Mutating a helical minibinder against ribosomal protein uL10

The starting design is a 91-residue minibinder that lays its first and fourth helices against large ribosomal subunit protein uL10. All structures here are computed, and every verdict on binding is a prediction drawn from a modelled interface, with nothing measured.

Target: MSALRQAKEAQVQEISTKISTSAGLVIAEYHGLTVTELQELRTLAEEKDVELKVYKNRIFKIAAKENGIEAINEELVGPNIFAFGKTDDISPAKVLAEFAKKHEQLKLKAGTYEGQVIGLEEVLKVATLPSLEEALTMLAMSMMAPLKYTSVGLNTLVEEGHIGGAAAAVEETAPVETKEETKEDETKEEAK

Starting design: SELRRRRRESRRRMIERILDILLETLRVEQPRHAEEFERMIREVRENIGSREGREALMRIMNMVPSLGLGSELYELAMFLIERIMRLMARQ

Folding the sequences together gives this model.
């Protein structure tokens, strides 16, 4: 086996491993983008754990067939950029779709979602879904909302004779501020 | 084949990641039931390729409306469950 054939086979294997270990990918035509625009896209992608690669179509087609996603190969015409989501199959679609809104030369073509090859319309729909990072952000904000609400409530009720009627609505945020154990009076604050 | 095995493993890893986020979504709203949620999610995780796992996931799905989640977390929980169901159906 010649050294050239061995090198080609190594490239196929590298791409095949990349496909099989990534959560998903999206392919796009990038003809007409400037070097500055491509660098901007690469920076945005890195922020979302999306890796951009350029491969020769014929080499990628072999790896895609090995991985059971050869349906994507019919879209591989002309120079393509390949966006891989390392841990999230939504992020590549989201990054590329947002960039394409501002740069018409980037034309999304197809991708994968949940291991299935999807066309352009489905890639665009996937781009609107919450990524895993966005899901975690939603969770973090939900945790912050009770604390924020409690803080505002305290300021509003100022020294007061806090009264039971209104408390019914506030009870769901009950853990008002266990943090302020200042006391010395009976250290009871240990109060519990 | 080796390829089929790699794809099954990749799908399993995705299911497990989504299960982790689903568990946290349930625990944020109902922390007093965290151990129950952990047990239910573990049952799905240990049975990803079987009918028992799909049935365990259906039990979680049927329970979600009764948890009193806010609308945003309810929609997230249902989105995650539906993804797991689709992925497990191919497993």

The binder's Ile21, Thr25, Val28, Leu73 and Leu76 cover a largely hydrophobic target helix running from Leu132 to Met143, and its Phe79 rests on the loop just before it. Further along helix 4, the binder's Arg83, Arg86 and Arg90 gather around the target's Glu114. The beginning of helix 1 reaches the target's Asn67. Each round mutates the working design, meaning the best so far, and is compared with it.

Round 1 tries Arg7Leu/Met14Asn, which ranks far worse. In helix 1, Arg7 donated a hydrogen bond to the backbone of the target's Asn67, something a leucine side chain cannot do, while Met14 only grazed the target's Ala23, Thr87 and Asp89. The variant has no reliable pose, and either mutation could be responsible.

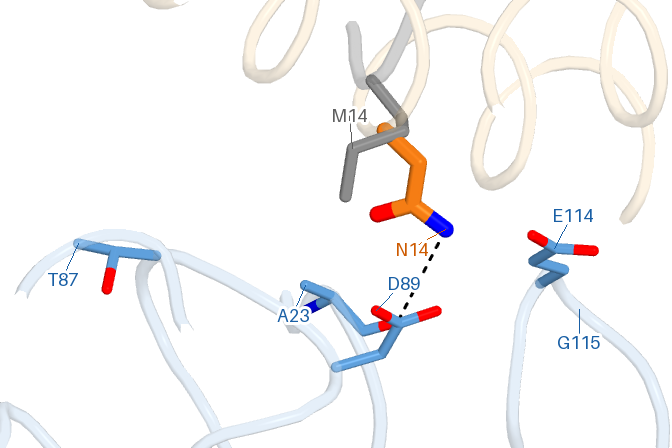
Met14Asn near the target's Ala23, Thr87 and Asp89, with the old side chain gray, the new one orange and target residues blue. Dashes in these pictures mark polar contacts in a single prediction; the description keeps to bonds found in a majority of the models.

With Leu3Arg/Phe79Tyr in round 2, the design is less likely to bind, by the model. Arg3 trades leucine's contact with the target's Asn67 for packing and a backbone hydrogen bond at Glu66. Tyr79 stays on the target's Leu129 and Pro130 and adds a hydrogen bond to the Pro130 backbone. The new bonds bring no net benefit, perhaps because polar groups must shed water to form them.

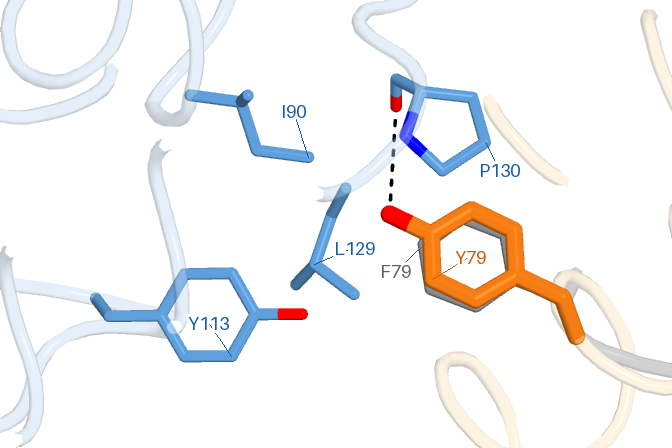
Phe79Tyr beside the target's Leu129 and Pro130.

Round 3 makes Arg86Tyr alone, and the ranking falls a long way. Tyrosine lies against the target's Glu114 and Gln116 but cannot replace the salt bridge to Glu114. The binder's Arg83 also loses its packing on Glu114, and Arg90 its hydrogen bond to that residue's backbone. This suggests that Arg86 helps hold the whole charged cluster in place.

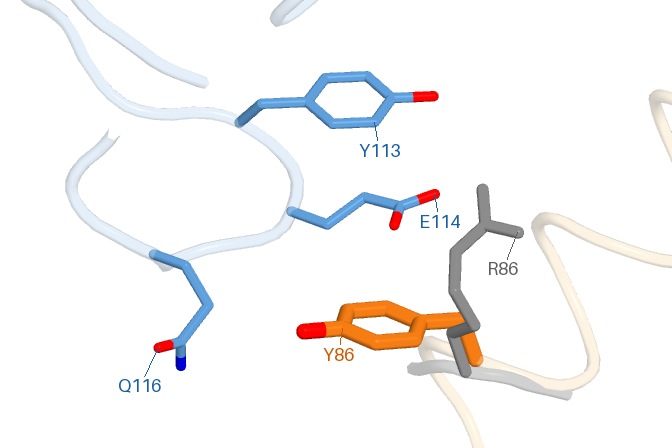
Arg86Tyr with the target's Tyr113, Glu114 and Gln116.

Leu3Phe/Val28Phe, in round 4, ranks about the same. Phe3 moves from the target's Asn67 to Ser16 and Glu66. Phe28 keeps valine's contact with the target's Met143 and adds Leu139 and Ser142, but the binder's Thr25 loses Leu139. The rings seem mostly to redistribute contact, and the starting design remains the working design.

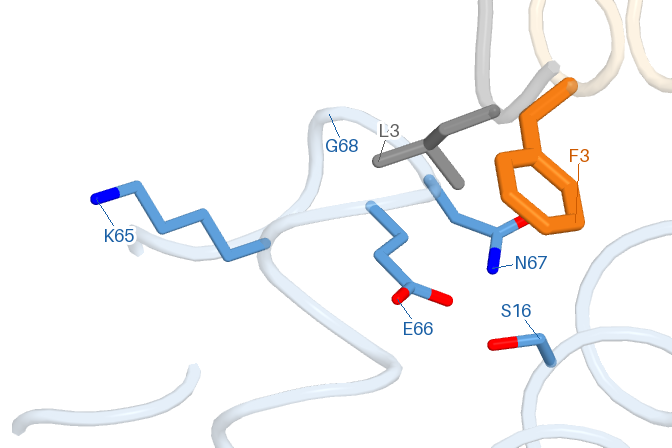
Leu3Phe near the target's Ser16, Glu66 and Asn67.

Round 5 brings Glu24Asp/Arg83Glu, and the model finds binding far less likely, with no dependable pose. Glu24 only brushed the target's Leu139. Arg83, however, formed salt bridges with the target's Asp89 and Glu114 and hydrogen-bonded to Tyr113. A glutamate there would face two like charges, making it the likelier cause, though this pair cannot prove it.

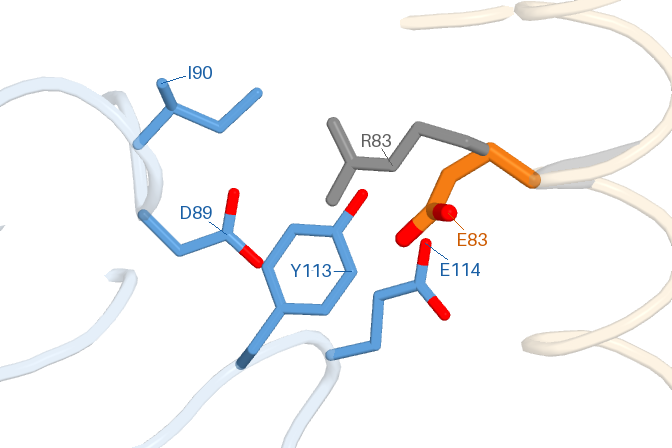
Arg83Glu laid onto the earlier design's pose, by the target's Asp89, Tyr113 and Glu114.

In round 6, Arg6Asn/Arg86Leu ranks far worse. Arg6 made only glancing contact with the target's Ser20, whereas Arg86 supplied a salt bridge to Glu114. No trustworthy pose emerges. Losing that charge again would fit round 3, although Asn6 may contribute.

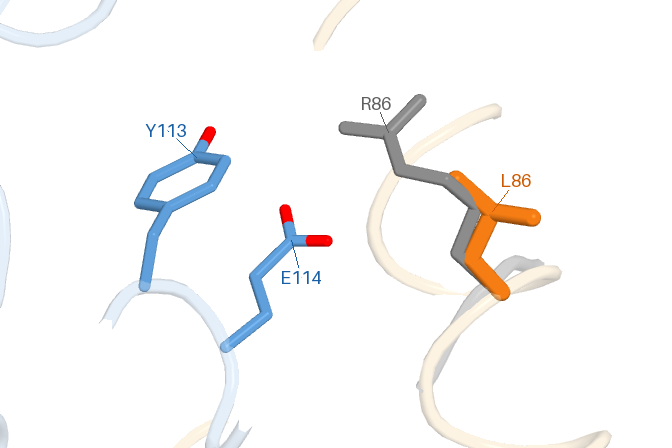
Arg86Leu laid onto the earlier design's pose, next to the target's Tyr113 and Glu114.

Glu24Trp/Phe79Leu is round 7, and it ranks worse. Trp24 reaches the target's Leu157, where glutamate had merely skimmed Leu139. Leu79 holds the target's Pro130 but lets go of Leu129. The smaller side chain may cover this loop less well, but the tryptophan's effect cannot be separated out.

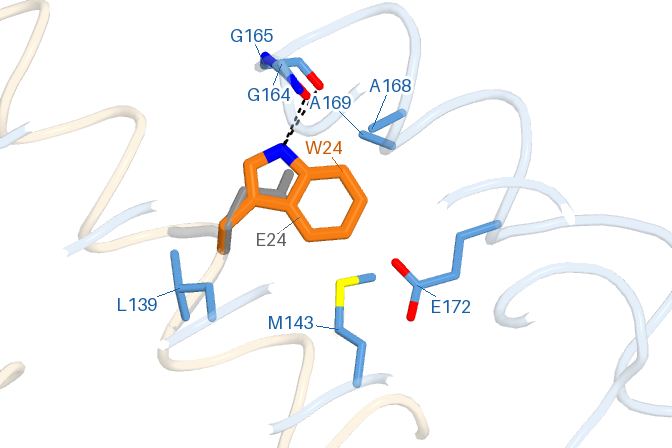
Glu24Trp, with the old binder laid onto the new pose, near the target's Leu139, Met143 and Ala168.

Round 8, Arg17Ser/Glu24Met, leaves the ranking essentially unchanged. Arg17 lay against the target's Thr87 and Leu132, and serine scarcely reaches Leu132. Meanwhile Met24 picks up the target's Leu136, and the binder's Met14 settles against Asp89. Either these changes offset each other or neither position matters much. The pair is not kept.

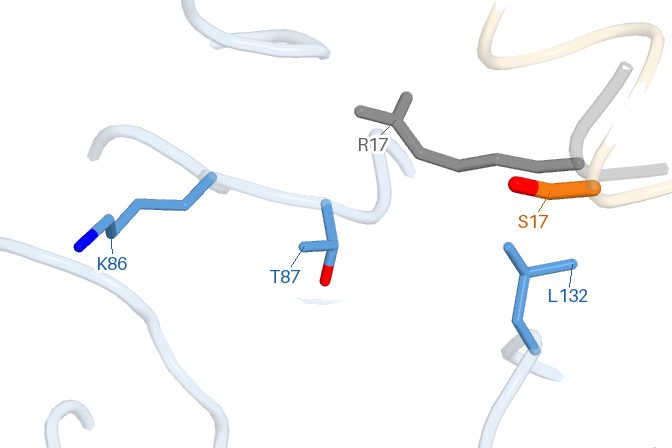
Arg17Ser beside the target's Lys86, Thr87 and Leu132.

Round 9 tests Phe79Met by itself, and predicted binding becomes less likely. Like leucine, methionine keeps the target's Pro130 and loses Leu129, and a new contact between the binder's Met14 and the target's Leu132 does not compensate. Together with rounds 2 and 7, this suggests that the loop prefers a flat ring spanning both residues, possibly without a hydroxyl.

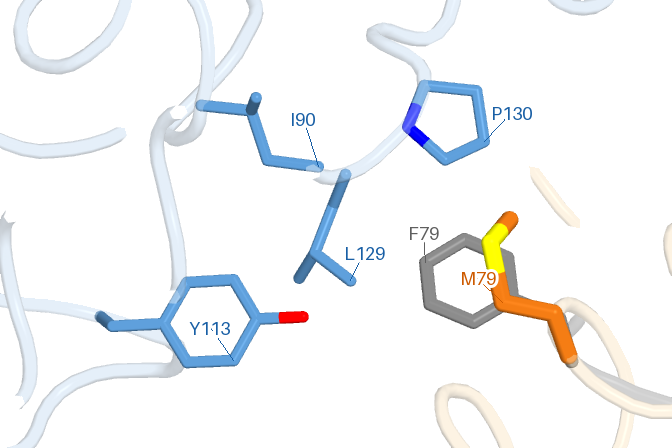
Phe79Met with the target's Tyr113, Leu129 and Pro130.

Round 10 introduces Thr25Ile/Gly70Ser, which ranks better and becomes the working design. Ile25 sits on the target's Leu139 as threonine did, and the binder's Val28 now joins it there. Replacing a hydroxyl with hydrocarbon plausibly suits a leucine partner. Position 70 lies in a binder loop and makes no lasting target contact before or after, but an indirect effect from serine remains possible.

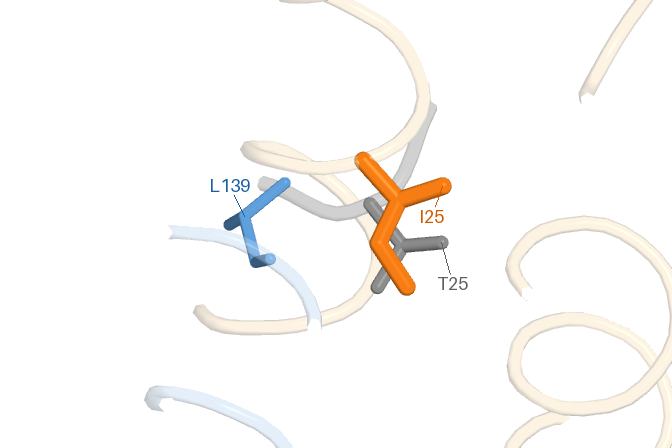
Thr25Ile against the target's Leu139.

Ile18Phe follows in round 11 and ranks worse. The ring rests on the target's Leu132, which isoleucine hardly reached, and the binder's Met14 and Glu24 gain contacts with the target's Ala23 and Leu139. However, the binder's Arg17 loses Leu132 and Val28 loses Leu139. The extra bulk may nudge helix 1 out of a better fit.

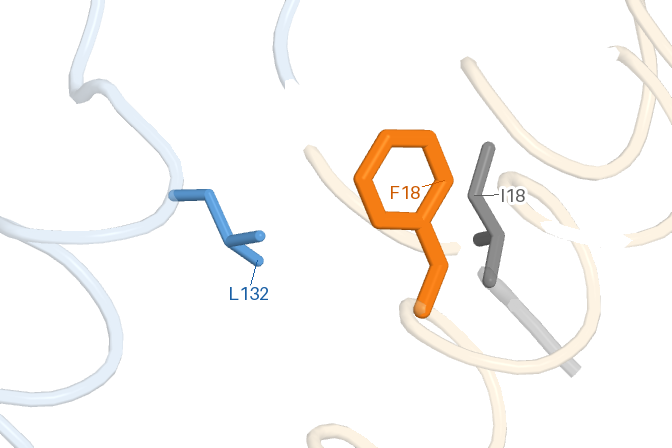
Ile18Phe next to the target's Leu132.

After Ser10Val in round 12, the design is more likely to bind, by the model, and the mutation is carried forward. Serine hovered by the target's Ser20 through Ala23, whereas valine packs against Thr21 and Ala23. Its two methyl groups probably fill a small space that serine left open.

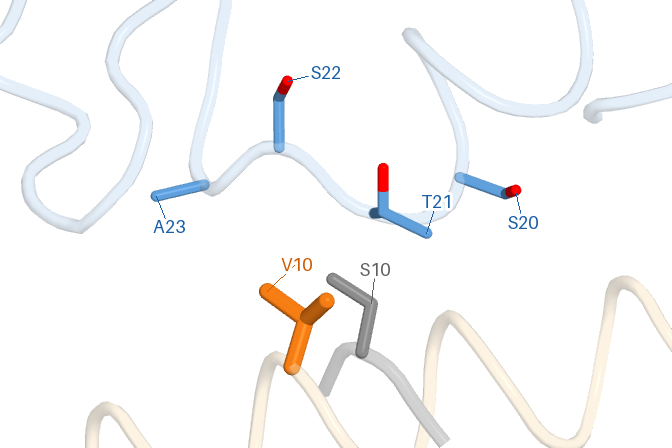
Ser10Val with the target's Ser20, Thr21, Ser22 and Ala23.

Round 13 makes the single mutation Arg83Met, which ranks far worse. Methionine offers a long side chain but cannot reproduce the salt bridges to the target's Asp89 and Glu114 or the hydrogen bond to Tyr113, and the model finds no convincing pose. Since even a neutral replacement fares this badly, arginine's charged group appears to be what counts.

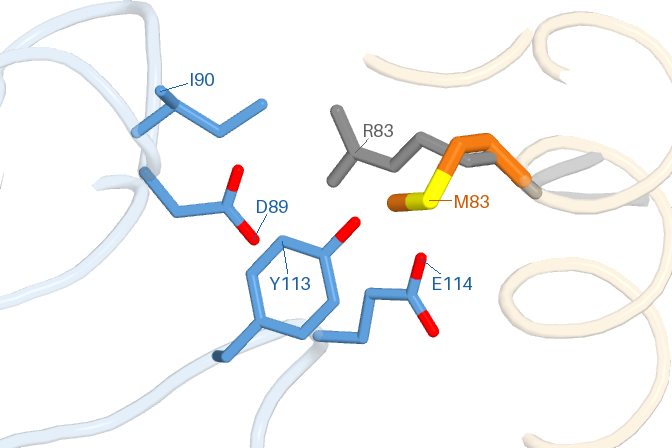
Arg83Met laid onto the earlier design's pose, by the target's Asp89, Tyr113 and Glu114.

Arg17Met, in round 14, makes no real difference to the ranking and is not kept. Methionine lies on the target's Thr87 and Leu132 just as arginine did. This arginine had no salt bridge to lose, and with round 8 the result points to a tolerant position.

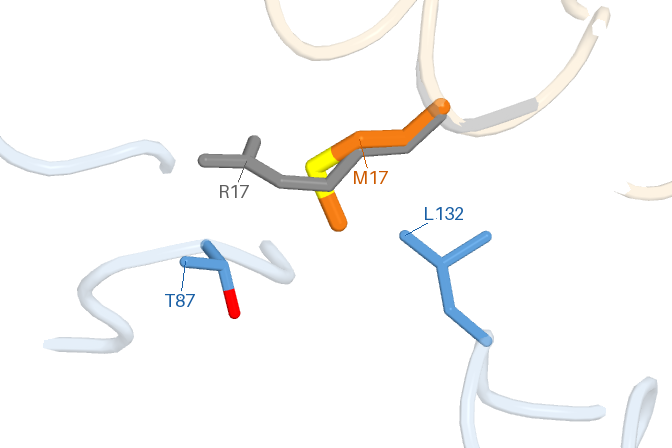
Arg17Met against the target's Thr87 and Leu132.

Round 15 combines Leu3Pro/Met14Leu, and the variant ranks better, taking over as the working design. By now Leu3 was resting on the target's Glu66, and Met14 on Ala23 and Asp89. Pro3 only brushes the target's Ser16, Ser20, Glu66 and Asn67, and Leu14 is similarly light on Thr87, Asp89 and Leu132. The binder's Arg6 also loses a hydrogen bond to the target's Thr17. These contacts do not explain the gain, and neither mutation can be credited alone.

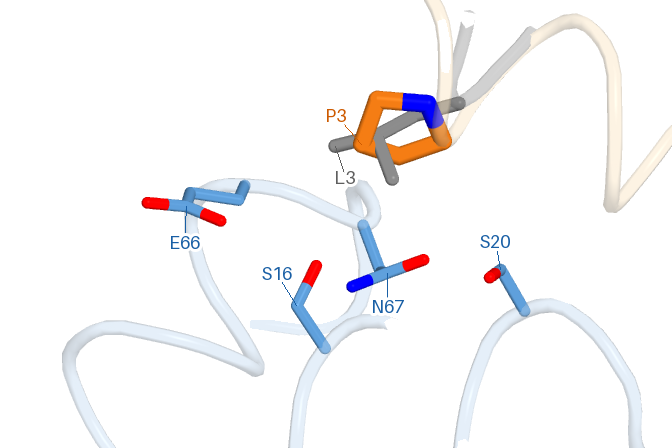
Leu3Pro near the target's Ser16, Ser20, Glu66 and Asn67.

The best design overall carries Leu3Pro/Ser10Val/Met14Leu/Thr25Ile/Gly70Ser. It ranks far better than the start, and its interface is predicted with confidence.

Final design: SEPRRRRREVRRRLIERILDILLEILRVEQPRHAEEFERMIREVRENIGSREGREALMRIMNMVPSLGLSSELYELAMFLIERIMRLMARQ

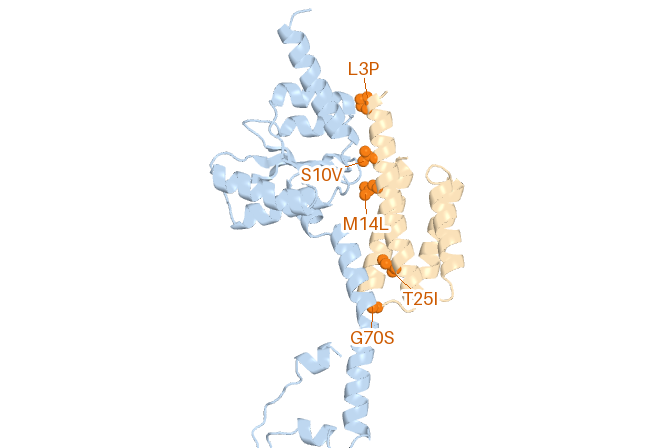
The whole final complex, with the target pale blue, the binder pale orange and side chains that differ from the start as orange spheres.

For this target, the predictions favor arginines at binder positions 83 and 86, the first pairing with the target's Asp89 and Glu114 and the second with Glu114. They favor phenylalanine at 79, across the target's Leu129 and Pro130, and valine at 10, against its Thr21 and Ala23. Along the target's Leu132 to Met143 helix, the best model uses aliphatic side chains at binder positions 21, 25, 28, 73 and 76, though Ile25 was tested only with Ser70, and 21, 73 and 76 were never varied. Binder Arg6 and Arg7, hydrogen-bonded to the target's Ser20 and Asn67, look worth keeping on weaker evidence, while position 17 has room to vary. By the model, the things to avoid are removing the positive charge at 83 or 86, giving up the ring at 79, and putting a bulky ring at 18.